The target is a zinc finger/thioredoxin putative domain-containing protein from Nitrobacteraceae.

Target sequence: MSCDDKVKIRCPACTRIFRERASRVRDGAEVNCLNCNKLIVLTKETDDSFLRRALKAAREIRAAKDAAVHAATYSGAASASKRETP

Starting minibinder sequence: DFYEFMNMSKDEQKQFLKDMIARIMRRIDNRIMKFLEKNGLASDRTVDMVMMIGQRIVDELHRMVDRLLQ

Co-folded model of the target and the binder:
Amino acid sequence: MSCDDKVKIRCPACTRIFRERASRVRDGAEVNCLNCNKLIVLTKETDDSFLRRALKAAREIRAAKDAAVHAATYSGAASASKRETP
Amino acid sequence: DFYEFMNMSKDEQKQFLKDMIARIMRRIDNRIMKFLEKNGLASDRTVDMVMMIGQRIVDELHRMVDRLLQ
Repeated sequence: MSCDDKVKIRCPACTRIFRERASRVRDGAEVNCLNCNKLIVLTKETDDSFLRRALKAAREIRAAKDAAVHAATYSGAASASKRETP
Repeated sequence: DFYEFMNMSKDEQKQFLKDMIARIMRRIDNRIMKFLEKNGLASDRTVDMVMMIGQRIVDELHRMVDRLLQ
């Protein structure tokens, strides 16, 4: 798994691609393009398919991390609970 | 118009053309992506290909602008 948890953003003004942390790529957030410095508004209502995809990918990364933490926690506890021998 | 363009510095002319190229490519790529999405063809690999080809085309055209105006 990626240790950086980053997604690709394609700037809608200059088309340069840069990587940003999934924690920063959220609906309603703003980031500056590393190439042209223009403000990129990250909204689900954008008509830019690449920004929509970046928002989706970031949500999936965050959800996968939460699920992995939850599974690891419950697996250890559930294993201890489930050992019911007669 | 052409009078405003002619009065720009070389650097301003380059940036104006580069910005126009990027805007045109953005519109094309968005139309391609909407077509792929509506037809169920927008896999991760297909989307990466559209991004990569689009960026390569823009890079080449930007390089041509640099050469032609210098």

Every structure here is predicted, and each mutation's effect is inferred from the modelled interface rather than measured.

## Mutant 1

Is D29→E/Q55→M something I'd regret ordering? Binder D29 forms a salt bridge with target R10 and rests against target F50, while binder Q55 touches target I17.

Not really; predicted binding is about the same, and the starting sequence remains the working design. E29 keeps both contacts, and M55 lies against target R16 and I17, so the replacements seem to do similar jobs.

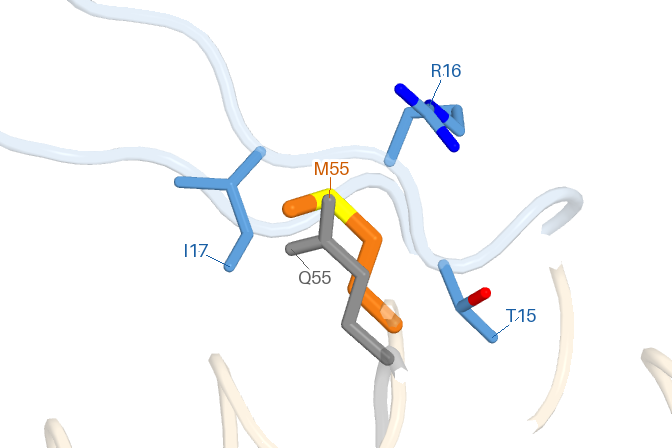
Q55→M, with the old side chain in gray, the new one in orange, and target T15, R16 and I17 in blue. These views use one predicted model apiece and draw its polar contacts as dashes; the discussion ignores those that don't recur across predictions.

## Mutant 2

Is it true that D29→W/V47→E would impair recognition of the target? Binder D29 pairs with target R10, binder V47 meets target R53, and both touch target F50.

True; predicted recognition is worse. The mutant cannot be placed reliably, so its contacts are unknown. A bulky tryptophan or a new charge may be hard to accommodate beside the target's aromatic F50.

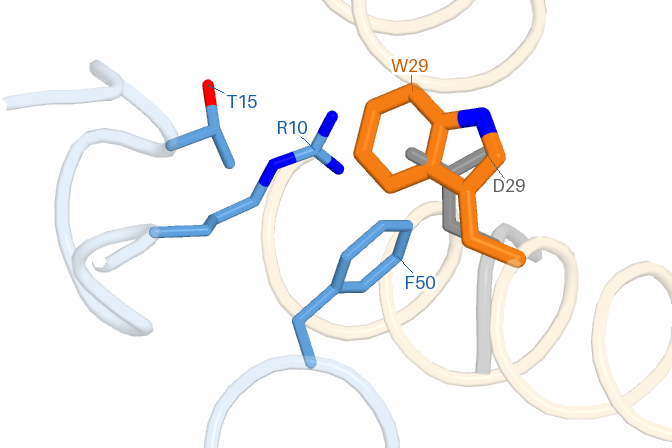
D29→W beside target R10, T15 and F50.

## Mutant 3

Would E37→Y/Q55→N make the binder better? Binder E37 makes a salt bridge to target R52, and binder Q55 leans on target I17.

Probably not; predicted binding is worse. No dependable bound arrangement emerges. Losing the charge pair or shortening the side chain at 55 could each be responsible.

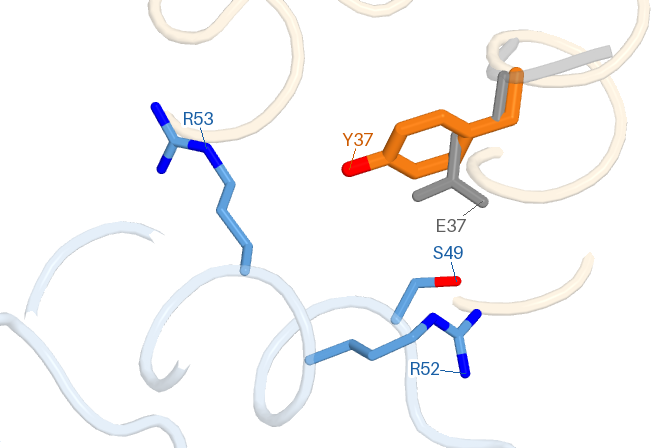
E37→Y near target S49, R52 and R53, with the mutant overlaid on the earlier design's pose.

## Mutant 4

Would D44→A/M51→F/V58→L be a stronger or a weaker candidate? Along binder helix 3, D44 pairs with target R53, M51 sits against target I17 and F50, and V58 grazes target T15.

Neither; it is predicted to be about equivalent. A44 gives up the salt bridge, and binder V47 leaves target F50. However, F51 adds target K8 to its contacts, L58 reaches target R16, and binder Q55 hydrogen-bonds to the backbone of target T15. The gains and losses may cancel.

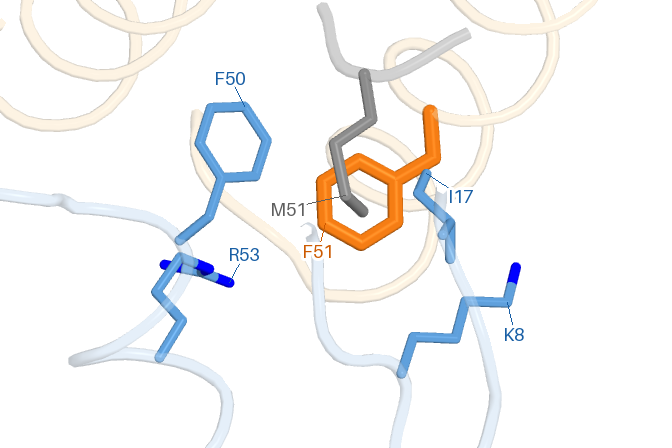
M51→F among target K8, I17, F50 and R53.

## Mutant 5

Should I prioritize E4→K/R23→K when choosing binders to make? Neither binder E4, in helix 1, nor R23, in helix 2, holds a consistent contact with the target.

Yes; predicted binding rises greatly, and this becomes the working design. Neither lysine holds a contact either. Elsewhere, binder R26 trades its hydrogen bond to the target P12 backbone for contact with target D48, binder N30 hydrogen-bonds to target S49, and binder E37 pairs with target R53. The benefit appears indirect, and the contacts do not reveal its cause.

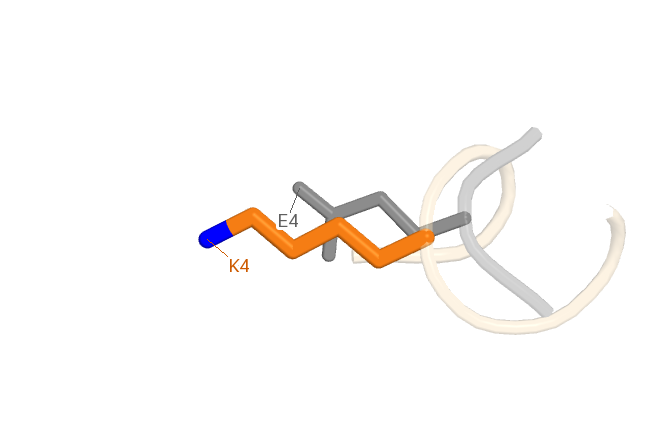
E4→K, with the earlier binder overlaid on the mutant's pose and no target residue near enough to draw.

## Mutant 6

Would A22→V/D29→L hurt how this binder sticks? Binder A22 brushes target P12 and A13, while binder D29 pairs with target R10 beside target F50.

Yes, it is predicted to hurt badly, leaving no trustworthy pose. Branched valine may crowd the target loop, and leucine may fit poorly next to the target's charged R10.

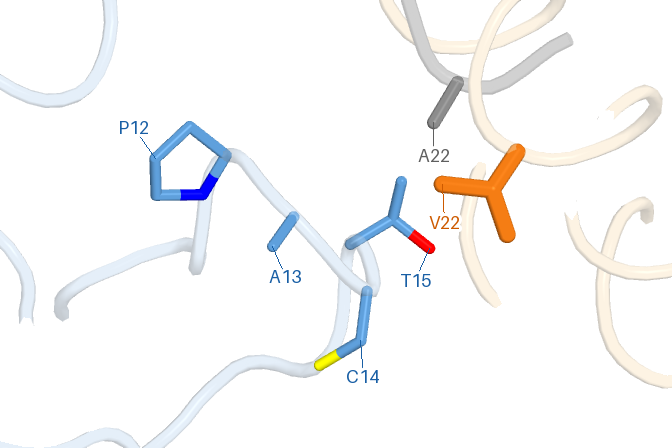
A22→V beside target P12, A13, C14 and T15.

## Mutant 7

Would I regret ordering A22→R/D59→E? Binder A22 just reaches target P12 and A13, and binder D59 forms a salt bridge with target R16.

Probably; predicted binding gets far worse, and the binder's placement is uncertain. Arginine may be too large so near the loop, while glutamate preserves the charge at 59 but changes its reach. Their effects cannot be separated.

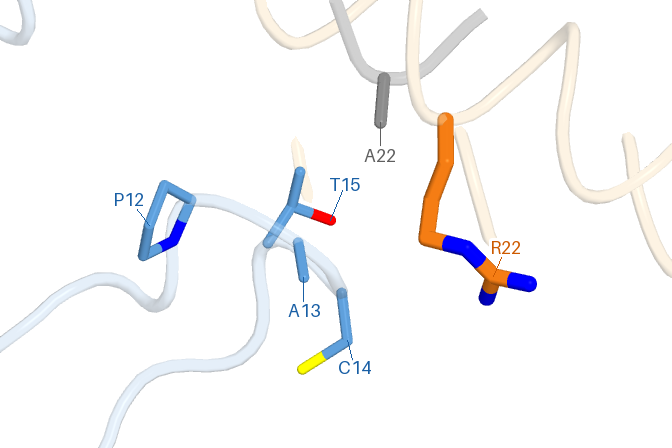
A22→R beside target P12, A13, C14 and T15.

## Mutant 8

True or false: would G54→Y/Q55→S impair recognition? Binder G54 skims target R10. Binder Q55 now lies against target T15 and R16, hydrogen-bonding to R16 and to the T15 backbone.

True; predicted recognition is severely impaired. With no reliable complex to inspect, plausible causes are a tyrosine ring crowding the place where glycine sits and a serine too short for glutamine's contacts.

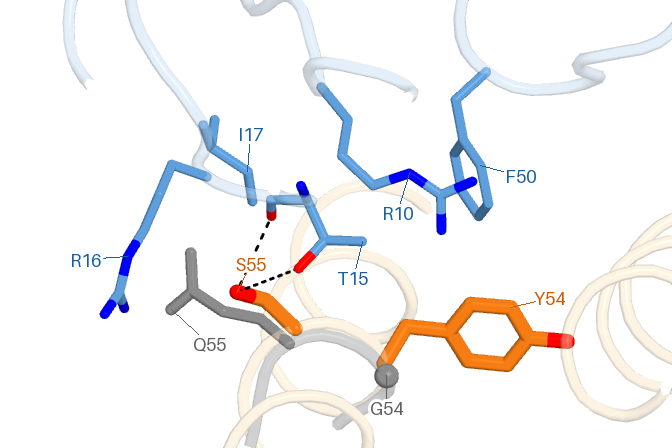
G54→Y/Q55→S with target R10, T15, R16, I17 and F50.

## Mutant 9

Would D44→K/M52→R improve the binder? In the working design, D44 makes only slight contact with target R53, as does M52 with target I17.

Probably not; modelled binding looks far worse. K44 finds no steady partner, R52 sits close to target K8, and binder Q55 loses its hydrogen bond to target R16. Repulsion between the new arginine and the target lysine is a likely contributor.

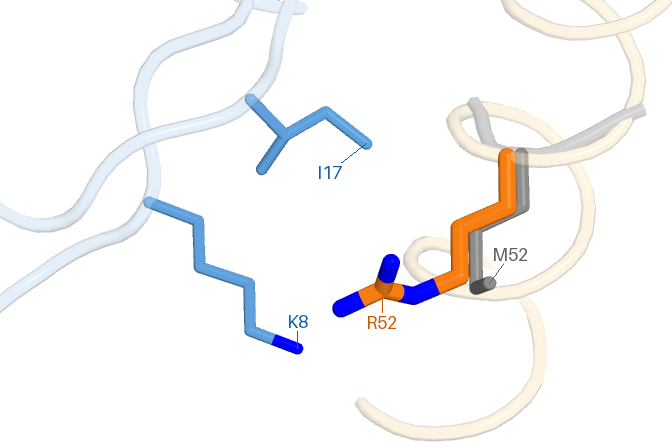
M52→R near target K8 and I17.

## Mutant 10

Is V50→D/Q55→Y a stronger or a weaker candidate? Binder V50 rests on target F50, and binder Q55 touches and hydrogen-bonds to target T15 and R16.

Weaker, the prediction suggests. D50 still meets target F50, and Y55 keeps glutamine's contacts except the bond to the target T15 backbone. The backbone of binder A42 also loses a hydrogen bond to target R53. A carboxylate probably suits the phenyl ring less well than valine does.

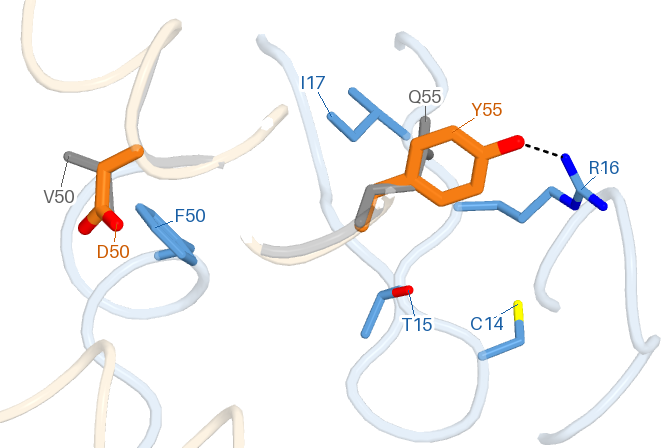
V50→D/Q55→Y with target C14, T15, R16, I17 and F50.

## Mutant 11

Does Q15→E/F35→Y deserve priority? Binder Q15 and F35, both in helix 2, have no lasting contact with the target.

Yes; predicted binding rises, and both mutations join the working design. E15 forms a salt bridge with target K38, Y35 remains without a partner, and binder A22 settles against target A13. The new charge pair is a plausible reason, although it is not tested alone.

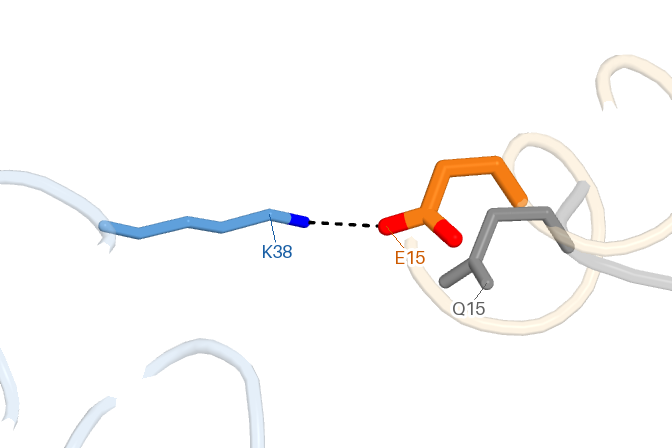
Q15→E beside target K38.

## Mutant 12

Would R26→V/D29→G weaken the binder's grip? Binder R26 pairs with target D47 and touches target D48, while binder D29 pairs with target R10 and touches target F50.

No, little effect is predicted, and the working design stays as it is. V26 lies against target R10 and P12, while G29 only grazes target R10 and F50. Binder A22 shifts to target C14, binder N30 shifts to target D48, and binder E15 loses target K38. The new packing may offset the lost salt bridges, so D29 seems dispensable in this setting.

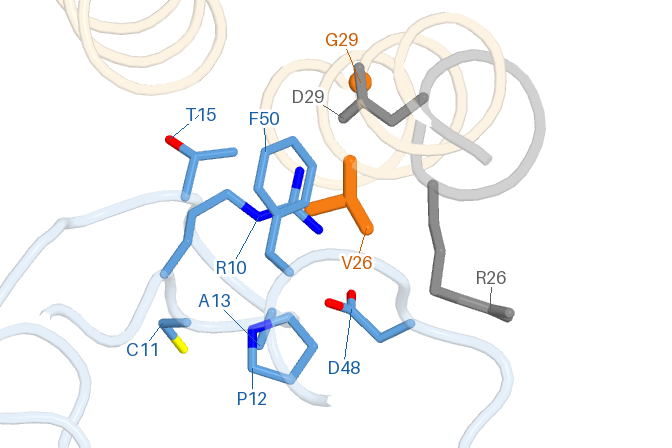
R26→V/D29→G with target R10, P12, D48 and F50 among the surrounding residues.

## Mutant 13

Is A42→K/Q55→T an order I'd regret? Binder A42, in a loop, brushes target R53, and binder Q55 hydrogen-bonds to target R16 and the target T15 backbone.

Probably; predicted binding falls steeply. K42 puts a positive charge next to target R53. T55 still touches both of its neighbours but loses the hydrogen bond to target R16. Repulsion and shorter reach may both contribute.

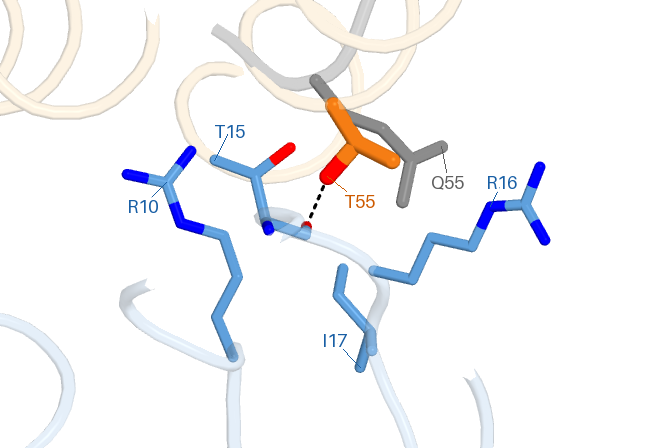
Q55→T near target R10, T15, R16 and I17.

## Mutant 14

D19→W/D59→E would impair recognition of the target: true? Binder D19 and D59 form salt bridges with target K38 and R16, respectively.

True; computed recognition is far worse. E59 keeps its salt bridge, but W19 finds no stable contact, and binder E15 also loses target K38. Contacts with target A13 and S49 are lost too. Giving up both charge pairs to the lysine may matter, though E59 also appears in mutant 7 and cannot be cleared.

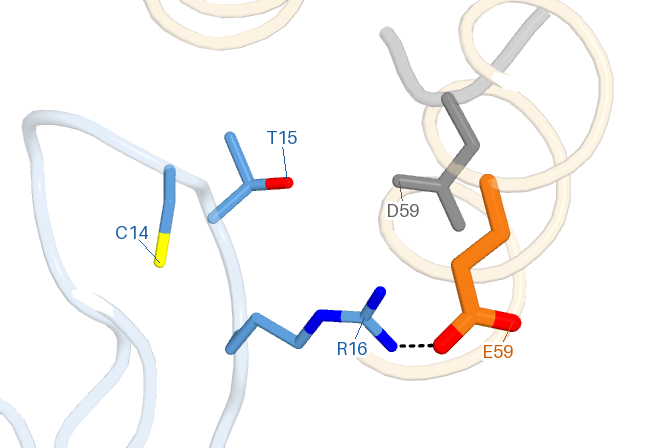
D59→E near target C14, T15 and R16.

## Mutant 15

Would D19→T/A22→G/R26→N make a better binder? Along binder helix 2, D19 pairs with target K38, A22 rests on target A13, and R26 pairs with target D47 while touching target D48.

Probably, yes; predicted binding improves, and all three enter the working design. T19 lies against target K38, G22 skims target P12 through T15, and N26 hydrogen-bonds to target R10 and D48 while touching target P12. Binder K23, M25 and D29 gain packing against target A13, T15 and R10, respectively, although some hydrogen bonds elsewhere disappear. Together, the changes may let the helix nestle closer to the target.

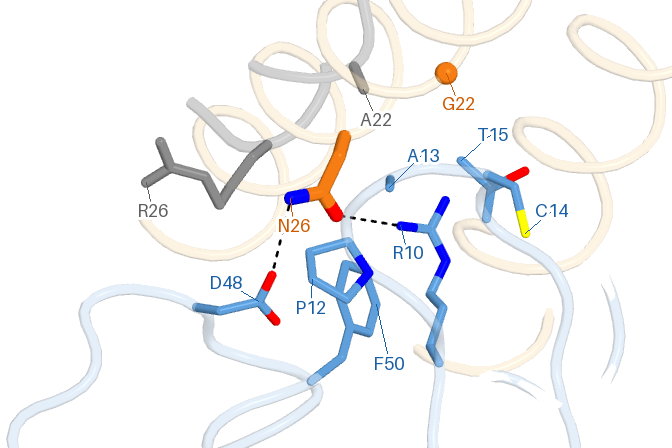
A22→G/R26→N with target R10, P12 through T15, D48 and F50.

## Mutant 16

Would D29→T/N39→R/V58→H give a stronger or a weaker candidate? Binder D29 pairs with target R10 and touches target F50, binder N39 has no regular partner, and binder V58 rests on target T15.

Much weaker, by prediction. T29 swaps the salt bridge for a hydrogen bond, R39 stays unpaired, and H58 hydrogen-bonds to target T15 and the target C14 backbone. Despite further new bonds elsewhere, binder T19, K23 and M25 lose their packing, which may outweigh those gains.

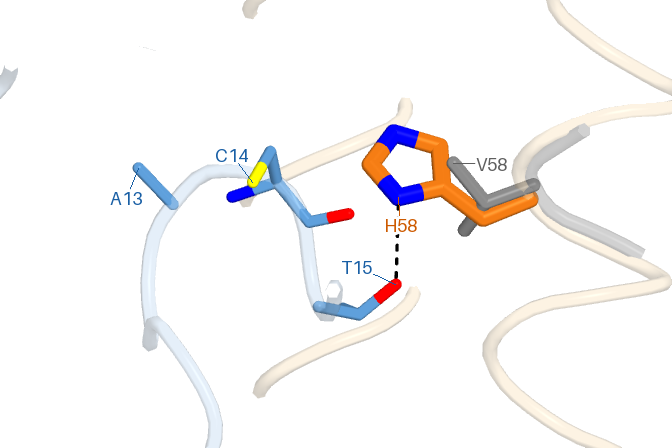
V58→H beside target A13, C14 and T15.

## Mutant 17

Should I put N26→T/M33→Y/D59→P high on my list? Binder N26 hydrogen-bonds to target R10 and D48, binder M33 lies across target S49, F50 and R53, and binder D59 pairs with target R16.

No; predicted binding drops sharply. T26 bonds to the target P12 backbone instead, Y33 adds a hydrogen bond to target R53, and P59 loses the salt bridge. Binder T19 and K23 lose their contacts as well. These losses may dominate, and proline could also distort helix 3.

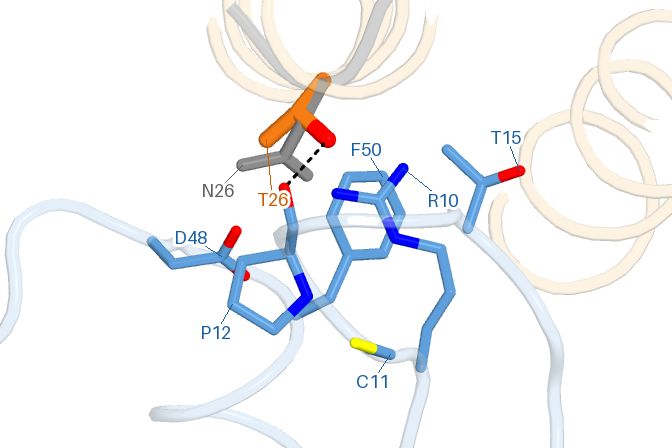
N26→T with target R10, C11, P12, T15, D48 and F50.

## Mutant 18

Would E37→Y/A42→E hurt the binder's hold on the target? Binder E37 hydrogen-bonds to target S49 and pairs with target R53, which binder A42 only brushes.

No, no real effect is expected, and the working design is kept. Y37 has no steady contact, but binder E42 and D44 both form salt bridges with target R53. They may compensate for the missing glutamate, which could help explain the contrast with mutant 3.

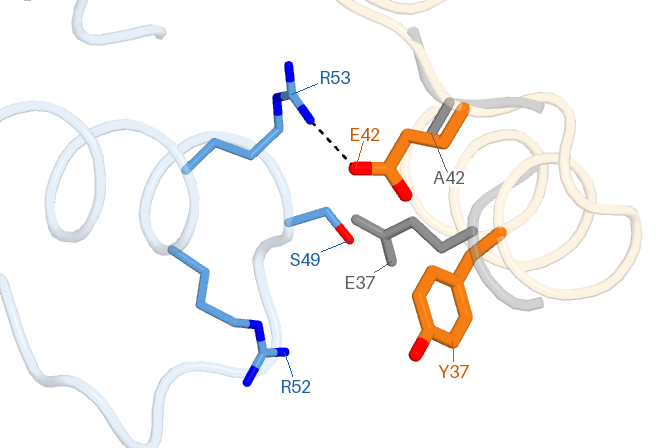
E37→Y/A42→E near target S49, R52 and R53.

## Mutant 19

Would ordering V50→Y/D59→S be a cause for regret? Binder V50 sits against target F50, and binder D59 has its salt bridge to target R16.

Probably; predicted binding gets worse. Y50 loses touch with the target, and S59 scarcely reaches target R16. New polar contacts to target P12 and R53 appear, but binder T19, K23 and M33 lose packing. Removing a hydrophobic contact and a charge pair together may explain the decline.

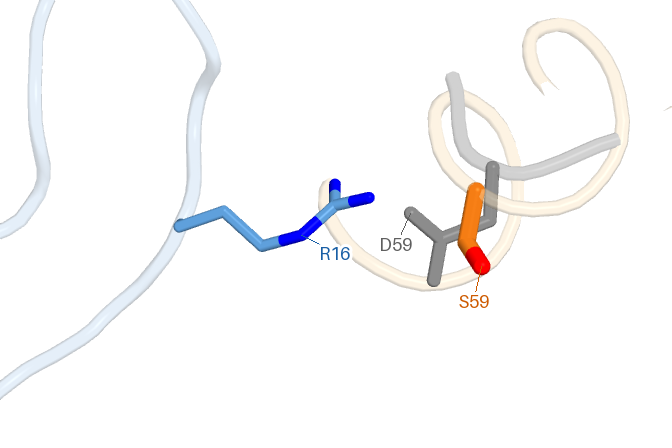
D59→S beside target R16.

## What the predictions favor

The best design overall is mutant 15, predicted to bind far better than the start. It carries E4→K/R23→K, Q15→E/F35→Y and D19→T/A22→G/R26→N.

Final sequence: DFYKFMNMSKDEQKEFLKTMIGKIMNRIDNRIMKYLEKNGLASDRTVDMVMMIGQRIVDELHRMVDRLLQ

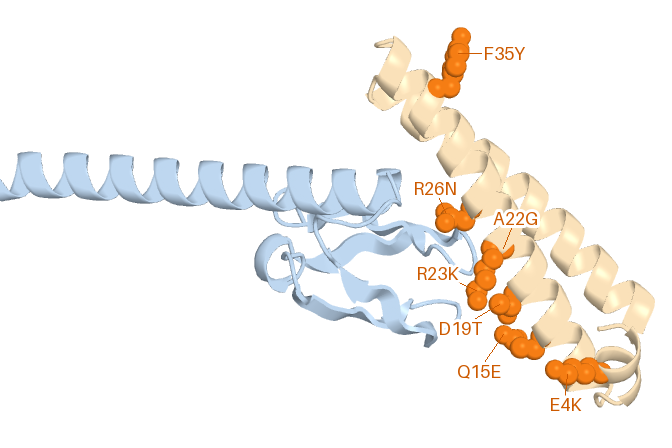
The final complex, with the target in pale blue, the binder in pale orange, and side chains that differ from the start as orange spheres.

Mutations always come in groups here, so preferences at single positions are inferences. The predictions favor a hydrophobic patch of binder M33, V47, V50 and M51 around target F50, with binder M25 and V58 against target T15. Acidic side chains surround it: binder D29, E37, D48 and D59 pair with target R10, R53, K8 and R16, respectively. The pairs at binder 29 and 37 appear replaceable when other contacts compensate.

Near the target's P12 loop, the predictions favor compact binder residues, with glycine at 22 and a hydrogen-bonding asparagine at 26, supported by T19 against target K38 and N30 against target D48 and S49. Binder position 55 seems to suit a long, flexible side chain such as glutamine or methionine. Binder K4, K23, E15 and Y35 are worth keeping, although their contacts only partly explain the gains.

The predictions argue against adding positive charge near target K8 or R53. On the binder, they also disfavor residues larger than alanine at 22, tryptophan at 19, tryptophan, leucine or threonine at 29, acids at 47 or 50, tyrosine at 50, 54 or 55, a shorter side chain at 55, and every replacement tried for D59.